Side-chain swaps in a minibinder against a CHAD domain-containing protein

The starting design was an 87-residue, three-helix minibinder modelled against the helical face of a CHAD domain-containing protein from a Betaproteobacteria bacterium. All structures and outcomes here are computed predictions, not laboratory measurements.

Target sequence: MTPRERADRAKLILDDPVFAHAFADIREQLVAKLEMCPVGDVEAQHDLTLTLQLLKQLRTQLARYCEEIVLDNAKARQESWLRRAKQSLTT

Starting binder sequence: SNVKMEIILVLIDAFEVLAETLKKSKKAGGMSKAHEKLADNFIDALDEAVEAVDEAEGDEESEKKIERLYKKALAAFMKIALFLINN

This is the structural model for those sequences.
């Protein structure tokens, strides 16, 4: 799979309202469990915070794939400008 | 046009990053035994899915195997969150 294809599919996932709703719902339920977690239950607090970090990491990683297409487009645009500038200097 | 398979492959790639975080967290300690078992189940299911991707020959049978193993890995990941929500 090319980086452009990966970026396009990552965008489809992030923009899918079913994915967004499920992600938010699971996150809200984990936060609610953490809010009710006894202060002395260190293992439960660790498990809950780690799982919240995994959910955030999933969304962050998909966003990073989308950024690859943005950077590629910026590089292509910069190369096009440099090519046009070089042609202008040779005429 | 195999958009569904491409989406599955993107999610498998993202899951590999999560598996690395879980492996590091296991080494650091602090996970409950139940949470560690669920993390191991996800890592193992994901390894099977990754192996199926690496062995794939682009045929329908390979794609069905990848989809099946992806669904197992996804279910194992969801069990991590759902176990904490329900217990």
């Amino acid at each position: 799979m090319t980086p452009r294809e990966r970026a396009d599919r990552a965008k489809l996932i992030l923009d899918d309202p079913v994915f967004a709703h499920a992600f938010a719902d699971i996150r809200e339920q984990l936060v609610a469990k953490l809010e009710m977690c006894p202060v002395g239950d260190v293992e439960a607090q660790h498990d809950l915070t780690l799982t919240l970090q995994l959910l955030k990491q999933l969304r962050t990683q998909l966003a990073r794939y989308c950024e690859e297409i943005v950077l590629d487009n910026a590089k292509a645009r910069q190369e096009s400008w440099l090519r046009r500038a070089k042609q202008s200097l040779t005429t | 046009s195999n958009v569904k398979m491409e989406i599955i492959l993107v999610l498998i790639d993202a899951f590999e990053v999560l598996a690395e975080t879980l492996k590091k967290s296991k080494k650091a300690g602090g996970m409950s035994k139940a949470h560690e078992k669920l993390a191991d189940n996800f890592i193992d299911a994901l390894d099977e899915a990754v192996e199926a991707v690496d062995e794939a020959e682009g045929d329908e049978e390979s794609e069905k195997k990848i989809e099946r193993l992806y669904k197992k890995a996804l279910a194992a990941f969801m069990k991590i969150a759902l176990f904490l929500i329900n217990n």

The binder's first helix ran along the target from Met1, Arg9 and Ile13 to Leu58, Leu54 and Leu50, with salt bridges from binder Glu6 and Asp13 to target Arg9 and Arg6, respectively. Binder Ser32, in the following loop, and His35, in the second helix, hydrogen-bonded to target Asp47. The third helix rested against target Ile26, Leu30, Leu48 and Leu55. Each round altered the current lead, initially this design, and was compared with it.

In round 1, p.Glu6Gln + p.Phe15Tyr was predicted to diminish binding sharply. Binder Glu6 had paired with target Arg9, and Phe15 had lain against Leu58, but the variant could not be placed reliably. Losing the salt bridge or bringing a hydroxyl into nonpolar surroundings could each have been responsible.

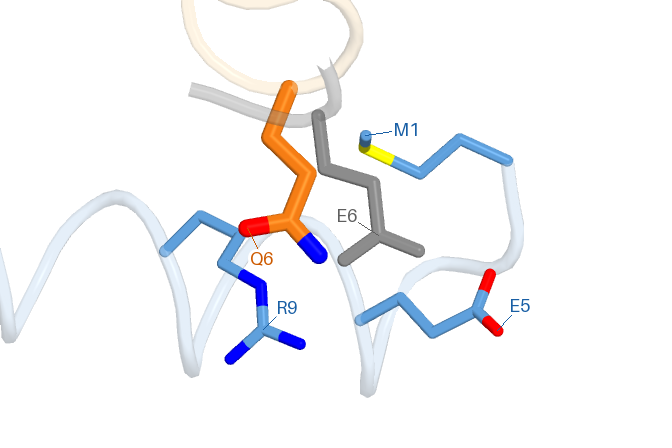
The p.Glu6Gln swap, overlaid on the earlier pose near target Met1, Glu5 and Arg9, with the old side chain gray, the new one orange and target residues blue. Here and below, any dashes link polar atoms that lie close in one sampled model; the discussion ignores those that don't recur across predictions.

Round 2 introduced p.Val10Glu + p.Ala81Thr, which was far less likely to bind, by the model. Binder Val10 had nestled among target Met1, Arg6, Ala10, Ile13 and Tyr65, while Ala81 only grazed Ile26, Leu30 and Thr51. No dependable arrangement emerged. Burying a carboxylate at position 10 was a plausible cause, although the threonine may have contributed.

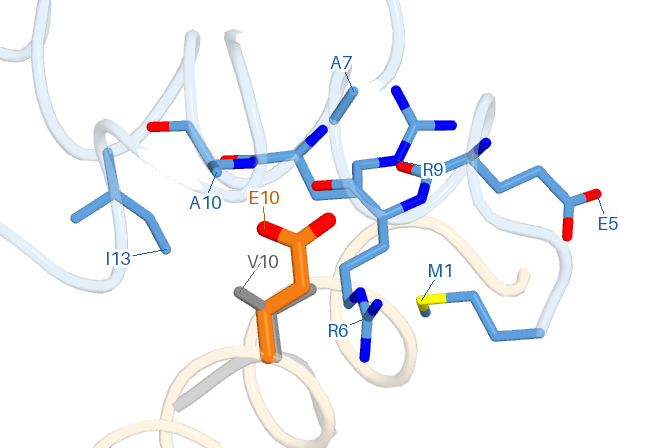
The p.Val10Glu swap, overlaid on the earlier pose near target Met1, Arg6, Ala10 and Ile13.

The single swap of round 3, p.Ala81Arg, was predicted to be very harmful. Alanine's light contact gave way to an uncertain binding mode. The long, charged arginine probably could not be accommodated beside the nonpolar target residues Ile26 and Leu30.

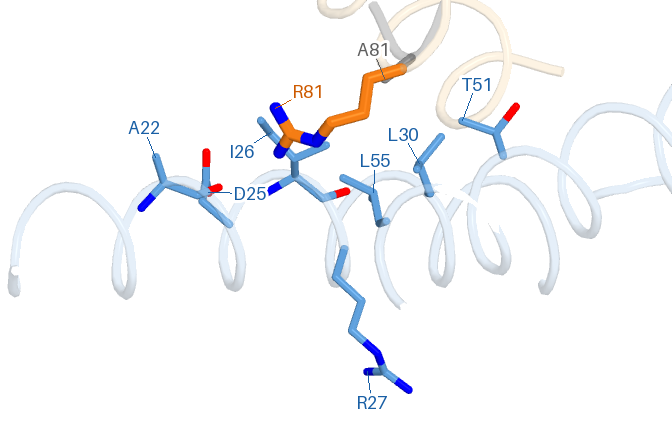
The p.Ala81Arg swap, overlaid on the earlier pose near target Ile26, Leu30, Thr51 and Leu55.

With p.Val10Leu + p.Phe15Arg, round 4 gave what was expected to be a much weaker binder. Its position on the target was unresolved. Leucine may have crowded the site that binder Val10 filled, and arginine put a charge where Phe15 had met target Leu58, but these effects could not be separated.

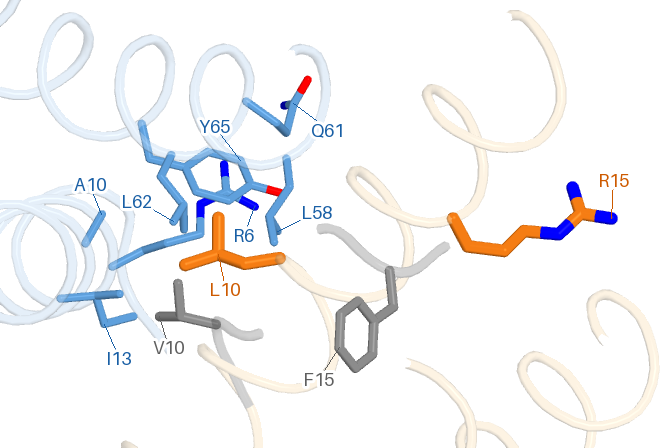
The p.Val10Leu + p.Phe15Arg swaps, overlaid on the earlier pose near target Arg6, Ala10, Ile13, Leu58 and Tyr65.

Round 5, p.Glu6Arg + p.Leu18Ile, was predicted to diminish binding. Binder Arg6 formed a salt bridge with target Glu5 in place of the original one to Arg9. Ile18 kept leucine's partners, target Leu54, Gln57 and Leu58, while binder Val3 lost Arg9 and Phe77 lost Leu54. The new charge pair may have been a poor substitute, or the branched isoleucine may have disturbed nearby packing.

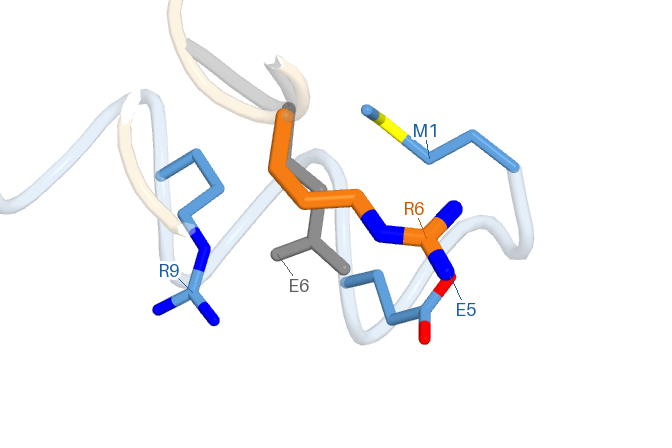
The p.Glu6Arg swap near target Met1, Glu5 and Arg9.

In round 6, p.Gly29His left the design less likely to bind, by the model. Binder Gly29 had brushed target His46; histidine found no lasting partner, and binder Met31 also lost His46. The loop may have depended on backbone angles that glycine adopts easily.

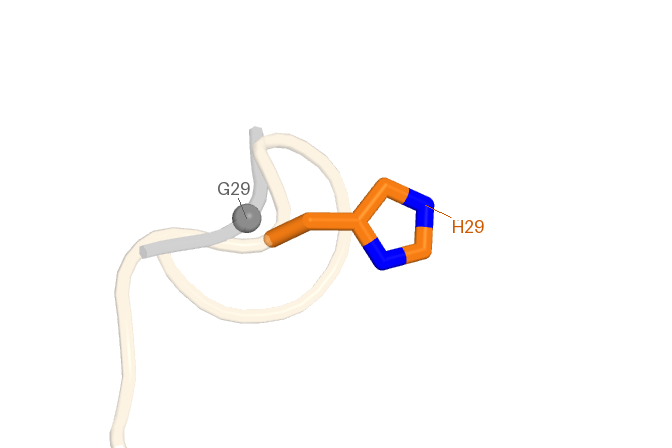
The p.Gly29His swap, with no target residue close enough to be drawn.

The round 7 pair, p.Ser25Trp + p.Ala81Gly, was predicted to be severely harmful. Binder Ser25 had sat against target Leu50, and the variant had no convincing placement. Tryptophan may have been too large for that space, while glycine removed a small contact at position 81 and could have loosened the third helix.

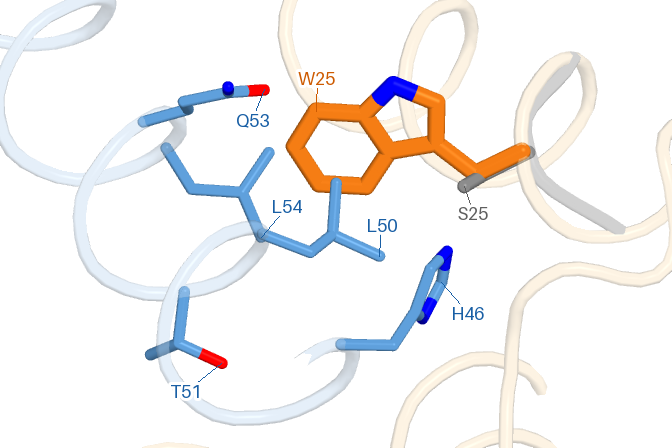
The p.Ser25Trp swap, overlaid on the earlier pose near target His46, Leu50 and Leu54.

Round 8 combined p.Leu18Tyr + p.Ile85Leu and was expected to yield a far weaker binder. Binder Leu18 had fitted between target Leu54, Gln57 and Leu58, and Ile85 had touched Gln29 and Leu30. The new complex was too uncertain to interpret. Tyrosine's bulk was the larger chemical change, but neither swap was tested alone.

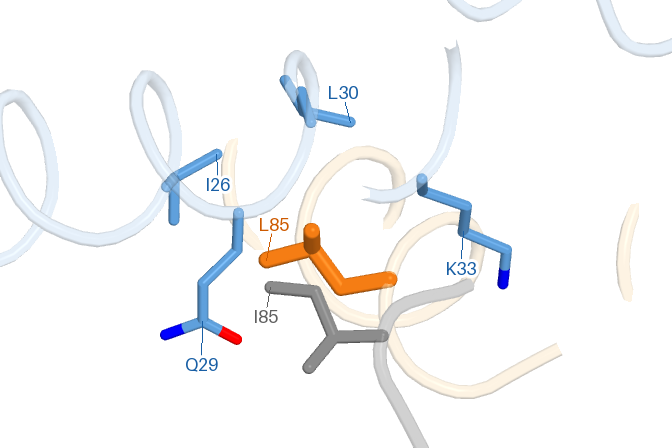
The p.Ile85Leu swap near target Ile26, Gln29, Leu30 and Lys33.

In round 9, p.Ser25Leu was predicted to diminish binding greatly. Although leucine might seem a natural partner for target Leu50, no reliable complex replaced the one formed with serine. Together with round 7, this suggested that binder position 25 had room only for a small side chain.

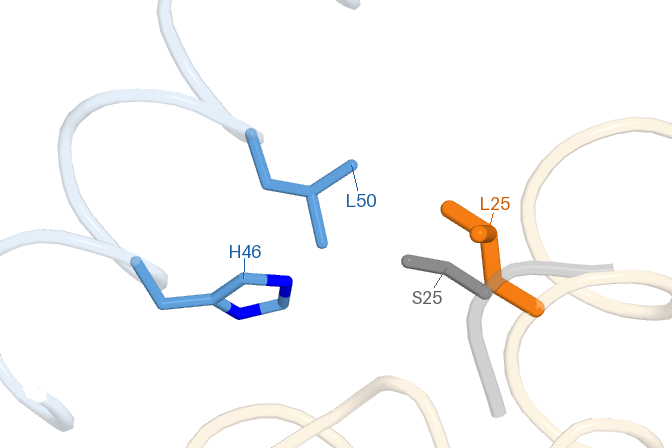
The p.Ser25Leu swap near target His46 and Leu50.

Round 10 tested p.Ile85Phe, which was less likely to bind, by the model. Phenylalanine retained target Gln29, Leu30 and the backbone hydrogen bond to Lys33, and also lay against Lys33. However, binder Phe15 lost Leu58 and Phe77 lost Leu54, so the larger ring may have shifted the binder away from the central leucines.

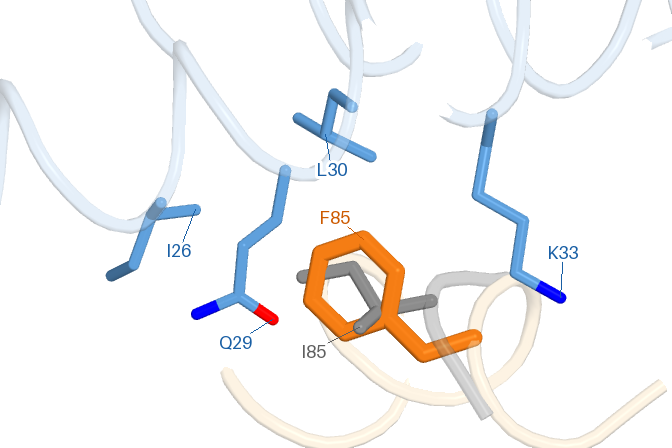
The p.Ile85Phe swap near target Gln29, Leu30 and Lys33.

In round 11, p.Val3Glu + p.Leu84Tyr was predicted to boost binding, and it became the current lead. Binder Glu3 kept valine's contact with target Arg9 and reached Leu12, without forming a salt bridge. Tyr84 gave up Leu30 and Thr51, kept Asp47 and Leu48, and added Ala44 and a hydrogen bond to Asp47. A ring bearing a hydroxyl plausibly suited this partly polar patch, though the gain could not be assigned to either swap.

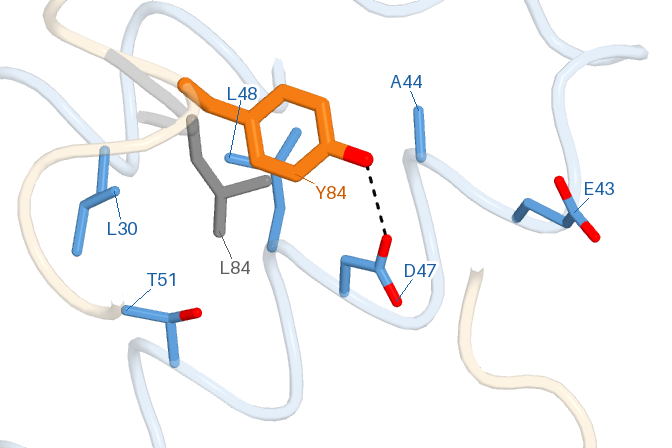
The p.Leu84Tyr swap near target Leu30, Ala44, Asp47, Leu48 and Thr51.

Round 12 added p.Ala14Val, giving what was expected to be a stronger binder, and the swap was carried forward. Binder Ala14 had touched target Gln61 and made a backbone hydrogen bond to Tyr65. Valine lost that bond but contacted Leu58, Gln61, Leu62 and Tyr65, apparently filling a hydrophobic hollow that alanine had left partly empty.

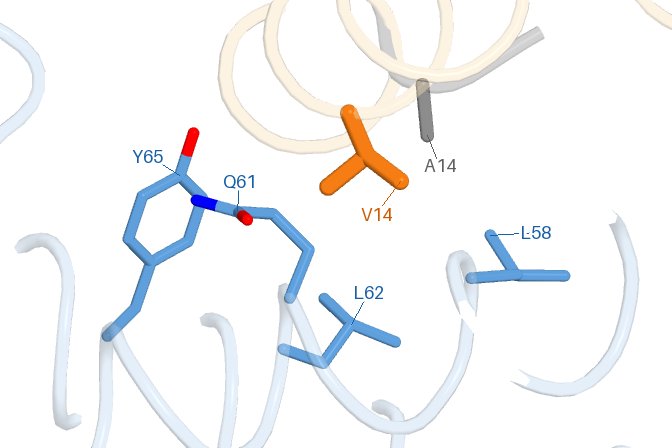
The p.Ala14Val swap near target Leu58, Gln61, Leu62 and Tyr65.

The round 13 swap, p.Ala56Ile, was predicted to be harmless but brought no gain, and it was not kept. Neither side chain at this binder loop position made persistent contact with the target, which probably explained the indifference.

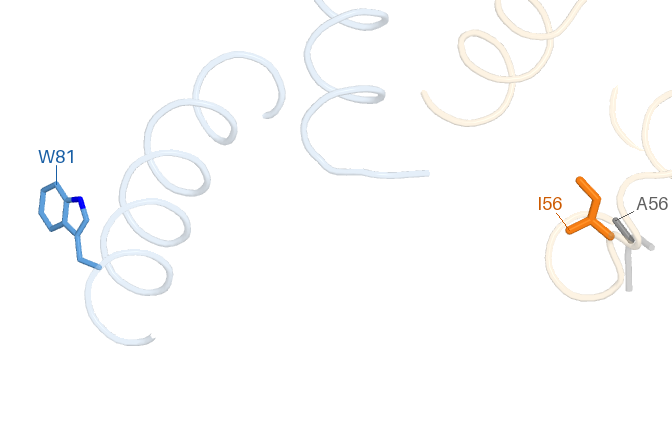
The p.Ala56Ile swap, shown with target Trp81.

Round 14, p.Leu18Met + p.Tyr84Met, made the design much less likely to bind, by the model. Binder Met18 retained target Leu54 and Leu58 but lost Gln57. Met84 regained Thr51 while giving up Ala44 and the hydrogen bond to Asp47. These losses, or the flexibility of two methionines, may have outweighed new contacts from binder Leu22 and His35 to target Leu50.

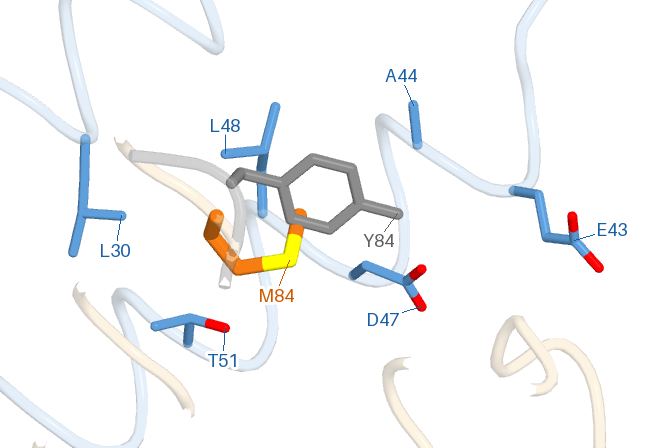
The p.Tyr84Met swap near target Ala44, Asp47, Leu48 and Thr51.

In round 15, p.His35Tyr + p.Ala81Leu was predicted to be helpful, and both swaps entered the current lead. Binder Tyr35 still lay against target Asp47, reached Leu50 and hydrogen-bonded to Thr51 rather than Asp47. Leu81 engaged Ile26 and Leu55, contacts that binder Leu82 and Phe77, respectively, gave up. The contrast with round 3 suggested that position 81 accepted bulk if it was nonpolar, although leucine's own contribution was not isolated.

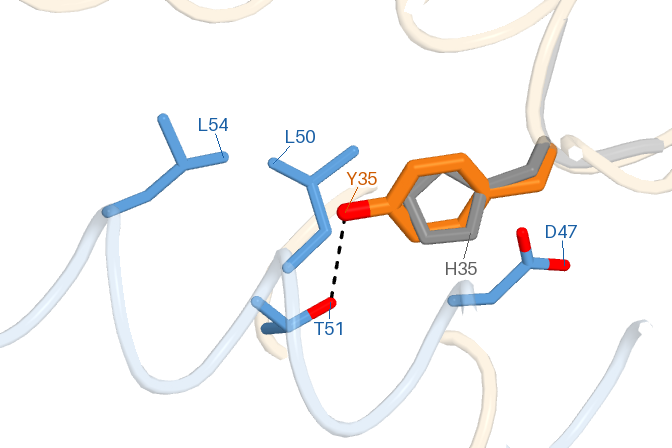
The p.His35Tyr swap near target Asp47, Leu50 and Thr51.

Round 16 tested p.Leu11Met, which left predicted binding about the same and was not retained. Both binder side chains rested on target Ile13, which seemed to accept either nonpolar partner.

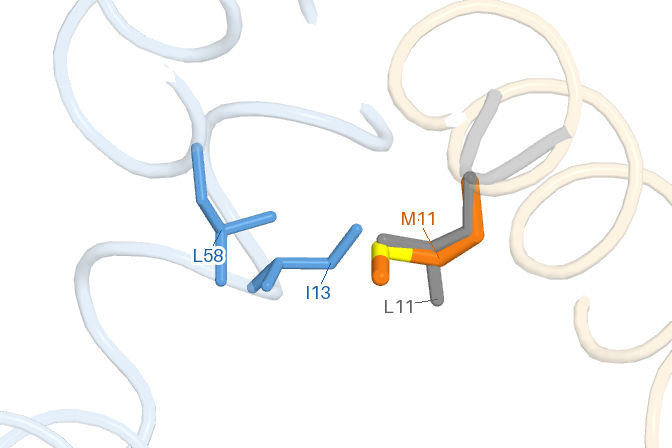
The p.Leu11Met swap near target Ile13 and Leu58.

The best design overall came from round 15 and carried p.Val3Glu + p.Ala14Val + p.His35Tyr + p.Ala81Leu + p.Leu84Tyr. It was expected to be a much stronger binder than the starting design, and its interface was modelled with confidence.

Final binder sequence: SNEKMEIILVLIDVFEVLAETLKKSKKAGGMSKAYEKLADNFIDALDEAVEAVDEAEGDEESEKKIERLYKKALAAFMKILLFYINN

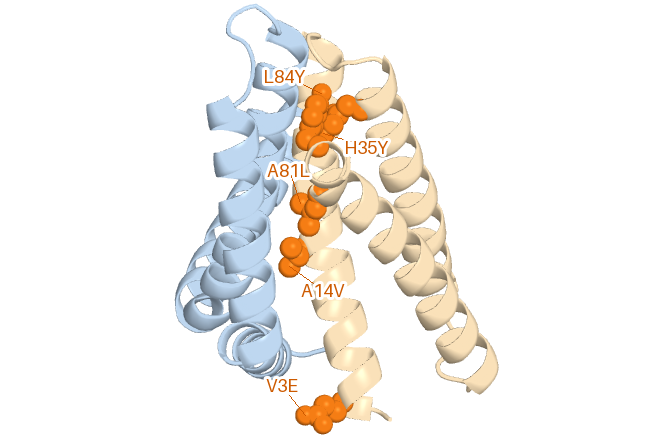
The final complex, with the target pale blue, the binder pale orange and side chains that differ from the start as orange spheres.

Overall, the predictions favored closely fitted nonpolar side chains along the target's hydrophobic face. Binder Val10 sat by target Ala10 and Tyr65, Val14 by Leu58 and Leu62, Leu18 by Leu54 and Leu58, Leu81 by Ile26 and Leu55, and Ile85 by Gln29 and Leu30. At one end, the favored design kept acidic binder residues 6 and 13 opposite target Arg9 and Arg6. At the other, it placed tyrosines at 35 and 84, combining ring contacts with hydrogen bonds to target Thr51 and Asp47, while binder Ser25 bonded to His46 and Ser32 to Asp47.

The predictions argued against bulk at binder position 25, replacing Gly29 with histidine, a positive charge at 81 and an aromatic ring at 85. Changes at 6, 10, 15 and 18 were also unfavorable, though they were tested only in pairs. Among the swaps made alone, the one predicted to help was a modest nonpolar enlargement at position 14, where the target appeared to have space to fill.